A binder for this site on the PLD phosphodiesterase domain-containing protein from Halobacteria faced a problem of mixed chemistry. Aromatic and aliphatic side chains lay among charged and polar ones, and burying the first group risked cutting the second off from water. The poses and binding effects described here all came from structure-based prediction, and none was measured.

The target sequence was: MKCSTENSHQVVRRMGRAFSLTSESLGYFLGYTLVHADKVAFVSPWVSDVSLRLPVTDSVENRHPSLVEAVTQLDTVVTFVIQTGQEHNASVCEQLPDTVTVLEVDDLHAKVVVCDEFAYVGSANITHGGLSLNRELCNVVENEYRDVDTYLETELDITLDST

The first lead, an 86-residue minibinder, was: MVTIKELKEKIIDVVLDVGERWVRKGKFDNPETLAKALNAFAEAYRLYFERYEGESDDEEVSEEEAEEVLEELEEALDEELEELLQ

In silico complex, binder last:
């Protein structure tokens, strides 16, 4: 009987059934969490100021705002976790308001969007040999911790800034 | 007259409007329900965009055709969500 690593990553496989999303559905998931969640973390090695599709209009004049516009105008508490040393990220980070937390992490490969209730989990980079086939599993799962910071620490070993 | 580009943008707006009504009804209260709804939104998009896939974005349709397409989409999506989210 082995109880090797199951207790250290138990959320990955248990209680939360994963429900597949098409790649087109991610835009709606982003819009949903930004409007309806109190707190959200975007975990991605790279971030761009992409256009969003928001389901709500009263708080944001443009239904298709950029990511920077959305996080600036909404009351949602937002954290970005990005890979250290990527010049691509500098453009977005310079535009973010001071209320948005940015954490830089070495060796980041995860693609996660998490709020208190749900997590979107993208597949790891699947690159083998020369030309990689970009087939991603896109899943929404329940956030069993009901807390963004706990999810980040437990599932991704990411501790938000001590300040 | 409405260009295909304009019609595609209006299709997006209809999907967003339907989604907001269902969120306000509290129908997205667990991961399974949310995933089903998001996938229905994406599928509706794909089906309606396929109608115009072979056409240039600058081509035009009548305002009457555009209105019919948008009404059909809204009704079909509401019906599908009602079945999925019972």
């Amino acid at each position: 009987m082995k109880c090797s690593t199951e207790n250290s990553h138990q959320v990955v496989r248990r209680m939360g059934r994963a429900f597949s999303l098409t790649s087109e559905s991610l835009g709606y998931f982003l819009g949903y969490t930004l409007v309806h969640a109190d707190k959200v973390a975007f975990v991605s090695p790279w971030v761009s100021d992409v256009s969003l599709r928001l389901p709500v209009t009263d708080s944001v004049e443009n239904r298709h705002p950029s990511l920077v516009e959305a996080v600036t105008q909404l009351d949602t508490v937002v954290t970005f976790v990005i890979q250290t040393g990527q010049e691509h990220n500098a453009s977005v980070c310079e535009q973010l308001p001071d209320t948005v937390t940015v954490l830089e992490v070495d060796d980041l490969h995860a693609k996660v969007v998490v709020c208190d209730e749900f997590a979107y989990v993208g597949s790891a980079n699947i690159t083998h040999g020369g030309l990689s086939l970009n087939r991603e599993l896109c899943n929404v799962v329940e956030n069993e911790y009901r807390d963004v910071d706990t999810y980040l620490e437990t599932e991704l070993d990411i501790t938000l800034d001590s300040t | 007259m409405v260009t295909i580009k304009e019609l595609k943008e209006k299709i997006i707006d209809v999907v967003l409007d339907v989604g907001e009504r269902w969120v306000r009804k509290g129908k997205f209260d667990n991961p399974e329900t949310l995933a089903k709804a998001l996938n229905a939104f994406a599928e509706a998009y794909r089906l309606y965009f396929e109608r115009y896939e072979g056409e240039s974005d600058d081509e035009e349709v009548s305002e009457e055709e555009a209105e019919e397409v948008l009404e059909e989409l809204e009704e079909a999506l509401d019906e599908e969500l009602e079945e999925l989210l019972q």

## Variant 1: Ala35Tyr

Predicted affinity decreased with Ala35Tyr, in the binder's second helix. Neither the start nor this variant could be placed confidently on the target, so no contacts explained the cost of the larger side chain.

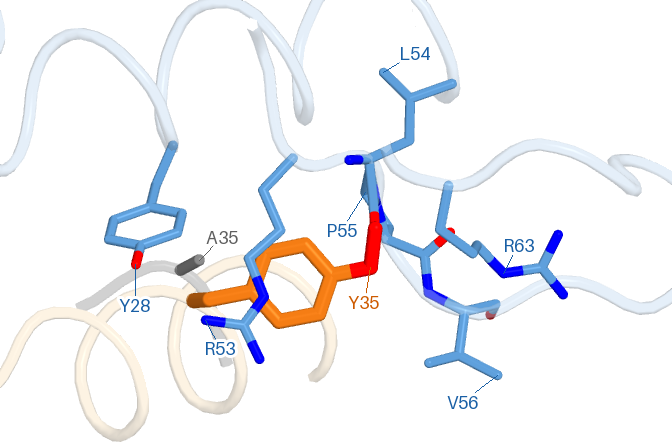
Ala35Tyr in overlaid models near target Tyr28, Arg53 and Pro55, with the old side chain gray, the new one orange and target residues blue. Dashes in these pictures mark polar contacts in a single prediction; a bond that most other predictions lack is treated as absent in the text.

## Variant 2: Leu34Tyr and Arg46Met

Pairing Leu34Tyr with Arg46Met was expected to give a weaker binder than the start. Helix 2 gained an aromatic ring and lost a positive charge, but the pose remained uncertain and the two effects could not be separated.

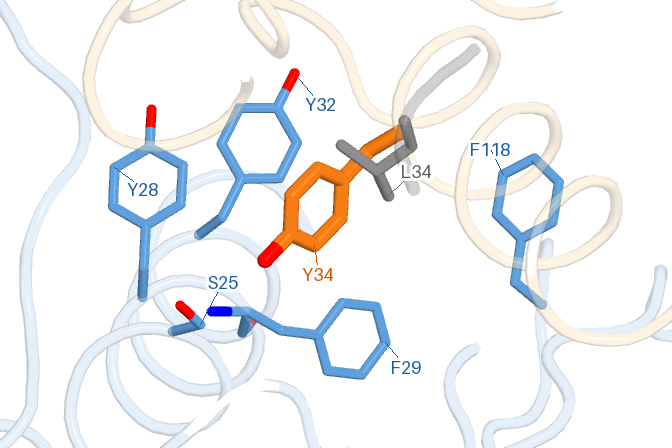
Leu34Tyr beside target Tyr28, Phe29, Tyr32 and Phe118.

## Variant 3: Glu32Val

Glu32Val lowered predicted affinity. Valine generally suits a helix less well than glutamate, which may have mattered in helix 2, although there were no reliable contacts to interpret.

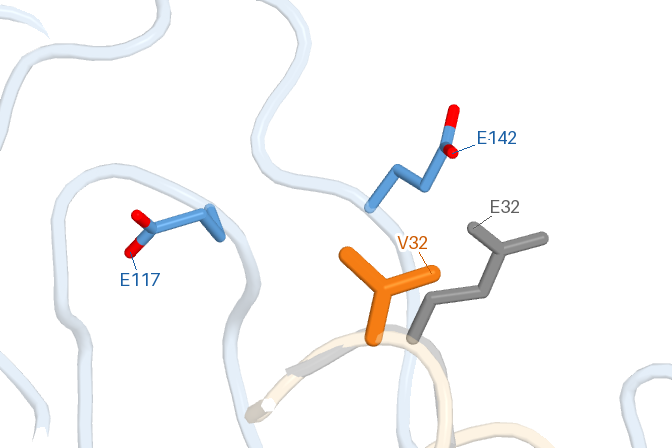
Glu32Val in overlaid models, with target Glu117 and Glu142.

## Variant 4: Glu20Asp and Phe28Val

With Glu20Asp and Phe28Val, predicted affinity was about unchanged. One swap shortened an acid in helix 1, and the other removed a ring from the following loop. A binder with no settled pose revealed little about either position.

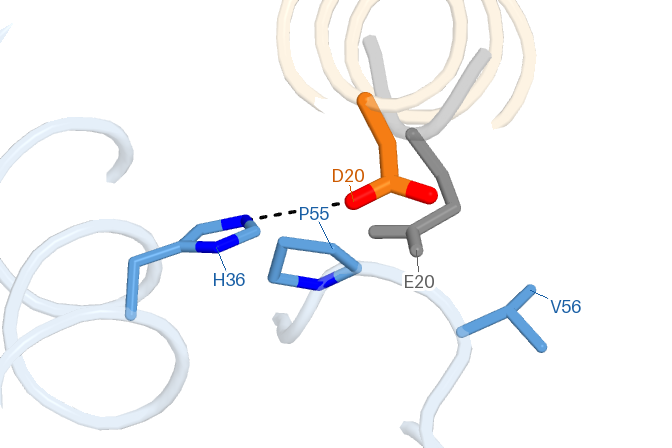
Glu20Asp near target His36, Pro55 and Val56.

## Variant 5: Asp13Thr and Asn30Trp

The variant carrying Asp13Thr and Asn30Trp was expected to be a weaker binder. It lost a charge from helix 1 and added bulk to the loop, again without a dependable pose. The start remained the current lead.

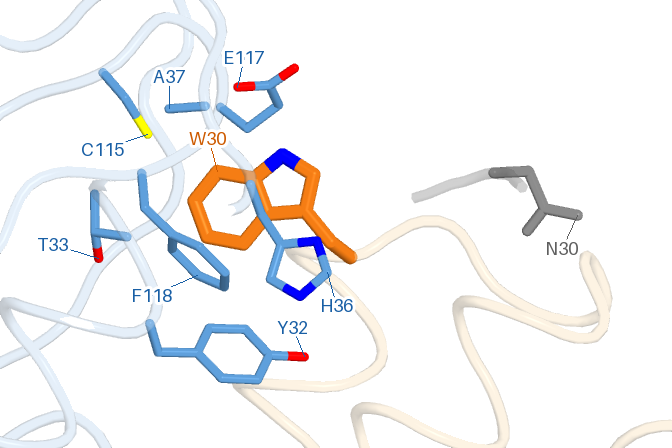
Asn30Trp in overlaid models, with target Tyr32, His36 and Phe118.

## Variant 6: Pro31Ala

Predicted affinity increased with Pro31Ala, and this variant became the current lead. A confident pose appeared, in which binder Ala31, at the start of helix 2, nestled against target Phe19, Phe118, Val140, Val141 and Glu142 and made a backbone hydrogen bond to Glu142. Proline has no amide hydrogen to donate, so alanine plausibly helped by freeing the backbone for that bond while staying small enough to fit.

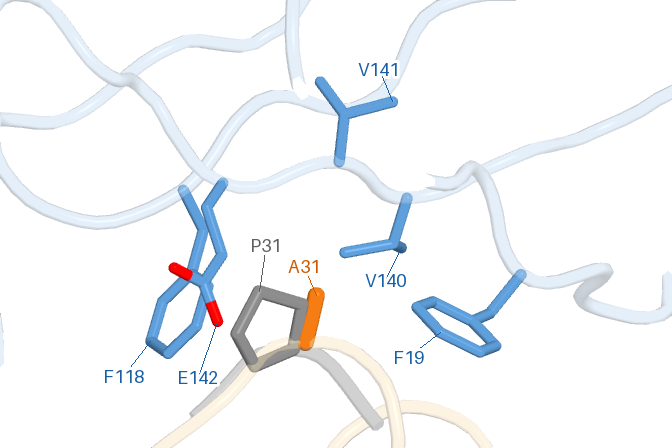
Pro31Ala among target Phe19, Phe118, Val140, Val141 and Glu142.

## Variant 7: Glu20Val and Leu34Val

Together, Glu20Val and Leu34Val sharply decreased predicted affinity. In the current lead, binder Glu20 hydrogen-bonded to target His36, while binder Leu34 rested against target Phe29, Tyr32 and Phe118. The variant lost its defined pose, and either the missing carboxylate or the shorter hydrophobic side chain could have been responsible.

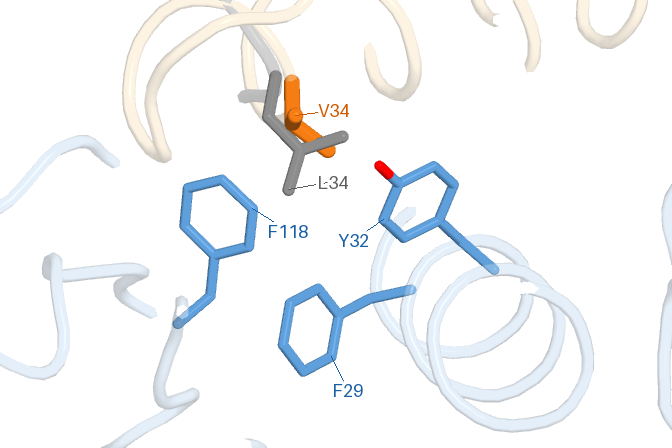
Leu34Val in overlaid models, with target Phe29, Tyr32 and Phe118.

## Variant 8: Leu34Val

Leu34Val alone was expected to make a much weaker binder. The pose became uncertain even with binder Glu20 intact. Valine is shorter than leucine and branches nearer the backbone, so it probably could not reach far enough into the target's aromatic cluster.

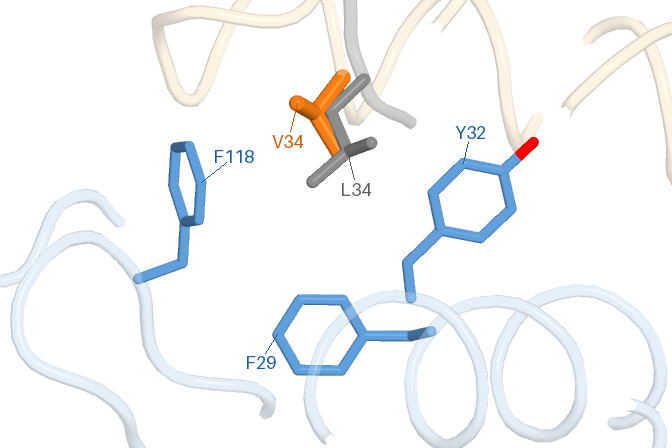
Leu34Val beside target Phe29, Tyr32 and Phe118.

## Variant 9: Glu20Asp and Glu32Tyr

Predicted affinity fell when Glu20Asp was combined with Glu32Tyr. Binder Glu20 had reached target His36 and binder Glu32 had leaned on target Phe19, but the variant could not be positioned reliably. Aspartate may have been too short, or tyrosine a poor fit, and the pair left that open.

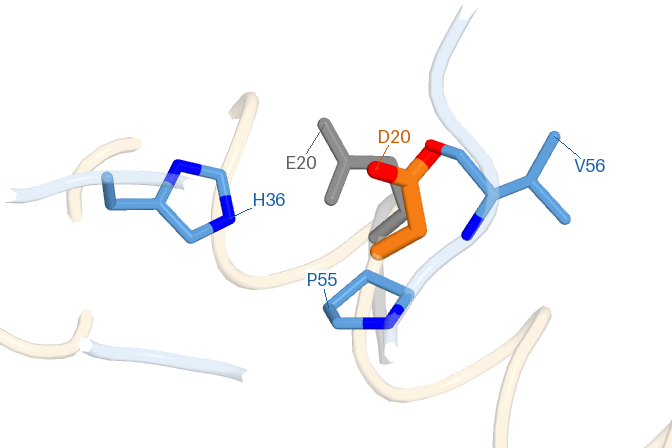
Glu20Asp with target His36, Pro55 and Val56.

## Variant 10: Leu38Ser

Leu38Ser caused a large decrease in predicted affinity. From the middle of helix 2, Leu38 had covered target Leu21, Tyr28 and Phe29, with a backbone hydrogen bond to Ser25. No trustworthy pose remained with serine, which was presumably too small and polar for this greasy patch.

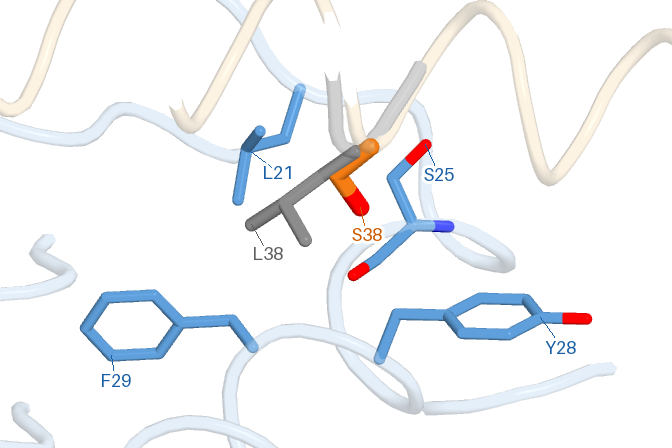
Leu38Ser in overlaid models, with target Leu21, Ser25, Tyr28 and Phe29.

## Variant 11: Ile12Leu and Asn30Trp

A weaker binder was expected from Ile12Leu plus Asn30Trp. Ile12 in helix 1 had contacted target His64, while Asn30 in the loop had only grazed target Phe118 and Glu142. The new pose was uncertain. Both variants containing Asn30Trp fared worse, hinting that bulk was unwelcome there, though each carried a second swap.

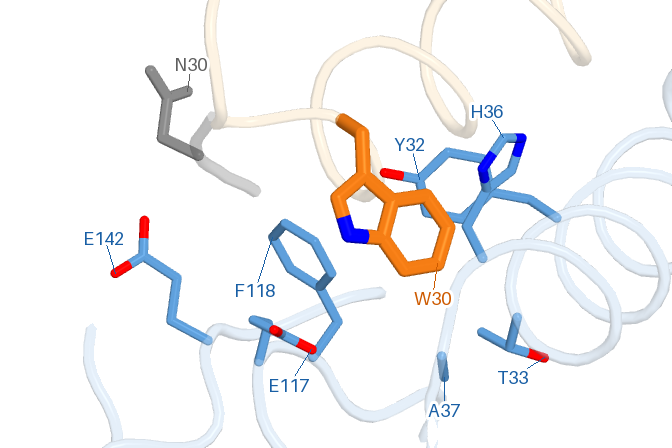
Asn30Trp in overlaid models, with target Tyr32, His36, Phe118 and Glu142.

## Variant 12: Asp29Asn and Tyr45Glu

Asp29Asn with Tyr45Glu greatly increased predicted affinity, and both joined Pro31Ala in the current lead. Tyr45 in helix 2 had merely brushed target Glu24, Tyr28 and Arg53, whereas Glu45 formed a hydrogen bond to Tyr28 and a salt bridge with Arg53. Binder loop residue 29 stayed in marginal contact with target Phe118.

Elsewhere, binder Glu20 gained contact with target Val56 and a salt bridge with Arg63. Binder Asp13 stopped packing against that arginine, and Leu38 lost its backbone bond to target Ser25. The new polar pairing at Glu45 was the most visible explanation for the gain, but removing the loop's charge may also have contributed.

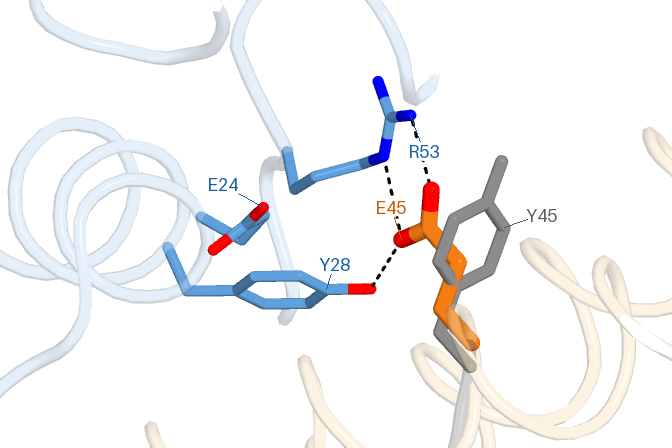
Tyr45Glu beside target Glu24, Tyr28 and Arg53.

## Variant 13: Leu16Asp and Glu45Tyr

With Leu16Asp and Glu45Tyr, the design was expected to be a far weaker binder. Leu16 in helix 1 had lain against target Tyr28, Arg53, Leu54, Pro55 and Arg63, with a backbone hydrogen bond to the last. Aspartate instead touched and hydrogen-bonded to target His64. Binder Tyr45 still contacted Arg53 but lacked both of glutamate's polar links.

Binder Phe28 gained a backbone bond to target Tyr32, while binder Glu20 and Ala42 parted from target Val56 and Tyr28, respectively. Lost hydrophobic burial and lost charge pairing were both likely costs, in unknown proportions.

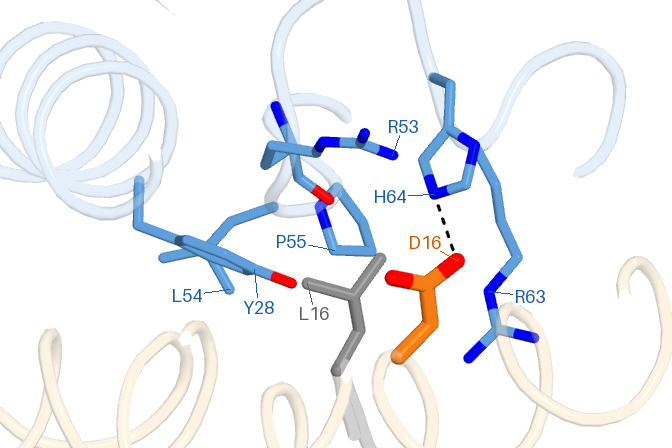
Leu16Asp among target Tyr28, Arg53, Leu54, Pro55, Arg63 and His64.

## Variant 14: Arg24Ile and Ala35Leu

Predicted affinity dropped steeply with Arg24Ile and Ala35Leu. Arg24 in helix 1 had only skimmed target Val56 and Asp58, and isoleucine found no consistent partner. Binder residue 35 shifted from target Phe19 to Val140, while binder Leu38 lost contact with target Leu21. That suggested a disturbance along helix 2, although either swap could have contributed.

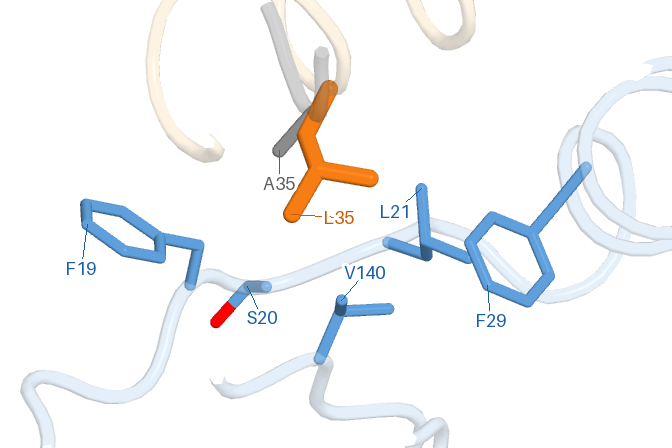
Ala35Leu near target Phe19, Leu21, Phe29 and Val140.

## Variant 15: Ala35Leu

By itself, Ala35Leu was expected to yield a much weaker binder. Leucine reached target Val140 as well as alanine's partner, Phe19. However, binder Leu38 again separated from target Leu21, and binder Glu20 lost its salt bridge with target Arg63. The larger side chain probably wedged the surfaces apart, a reading consistent with the earlier decrease for Ala35Tyr.

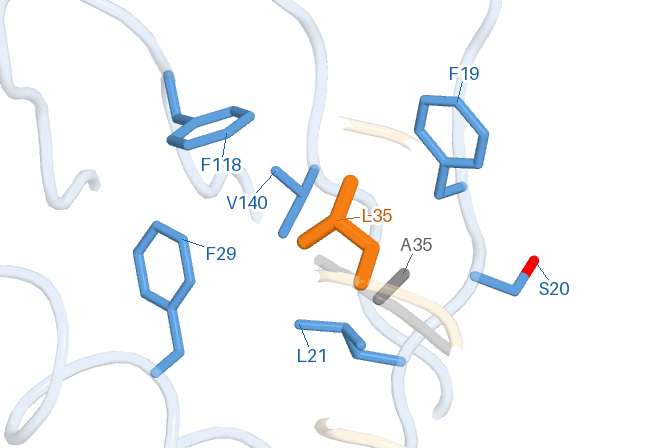
Ala35Leu with target Phe19, Leu21, Phe118 and Val140.

## Variant 16: Val15Ile and Asn30Ser

Val15Ile and Asn30Ser brought a large increase in predicted affinity, and both were kept. Their own partners did not change: residue 15 in helix 1 still met target Tyr28, and loop residue 30 still grazed target Phe118 and Glu142.

The differences lay along helix 1. Binder Asp13 regained contact with target Arg63, and Glu20 left target Val56 to touch and hydrogen-bond to His36. Binder Ile12 and Leu16 lost their packing against target His64 and Arg63, respectively. Isoleucine's extra carbon or the smaller loop residue may have reseated the helix, but the contacts did not clearly account for so large a gain.

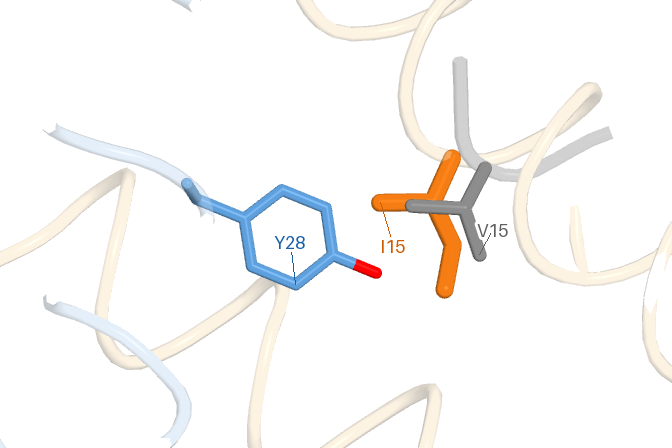
Val15Ile beside target Tyr28.

## What the predictions favored

The best design combined Val15Ile, Asp29Asn, Asn30Ser, Pro31Ala and Tyr45Glu. It had a confidently modelled interface and was expected to be a far stronger binder than the start.

Its sequence was: MVTIKELKEKIIDVILDVGERWVRKGKFNSAETLAKALNAFAEAERLYFERYEGESDDEEVSEEEAEEVLEELEEALDEELEELLQ

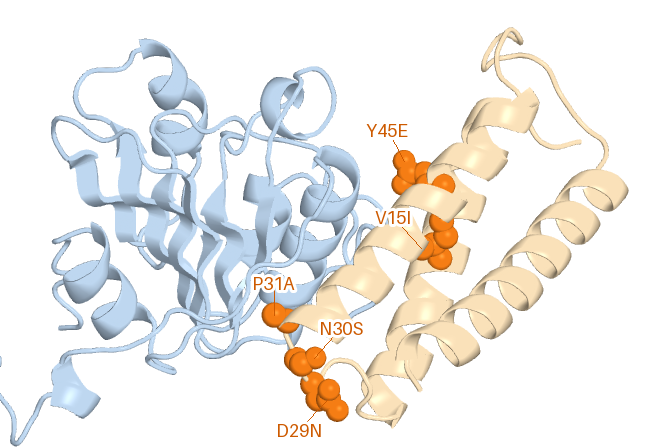
The final complex, with the target pale blue, the binder pale orange and side chains that differ from the start as orange spheres.

The predictions favored a hydrophobic center, with binder Leu34 and Leu38 covering the target's Leu21, Tyr28, Phe29, Tyr32 and Phe118. Binder Ile15 and Leu16 extended that surface around target Tyr28, although their support came from paired swaps. Near target Phe19, alanine was preferred at binder positions 31 and 35, apparently because it allowed a close approach.

Around that center, the best model used acidic binder side chains: Glu45 for target Tyr28 and Arg53, Asp13 and Asp17 for Arg63, and Glu20 for His36. None was tested alone, nor were the neutral, polar loop residues Asn29 and Ser30.

The clearest things to avoid in the binder were proline at 31, bulk at 35, a shorter side chain at 34 and a small polar one at 38. With less certainty, the predictions also argued against aspartate at 16, tryptophan at 30, tyrosine at 45 and replacing Glu32 with valine or tyrosine.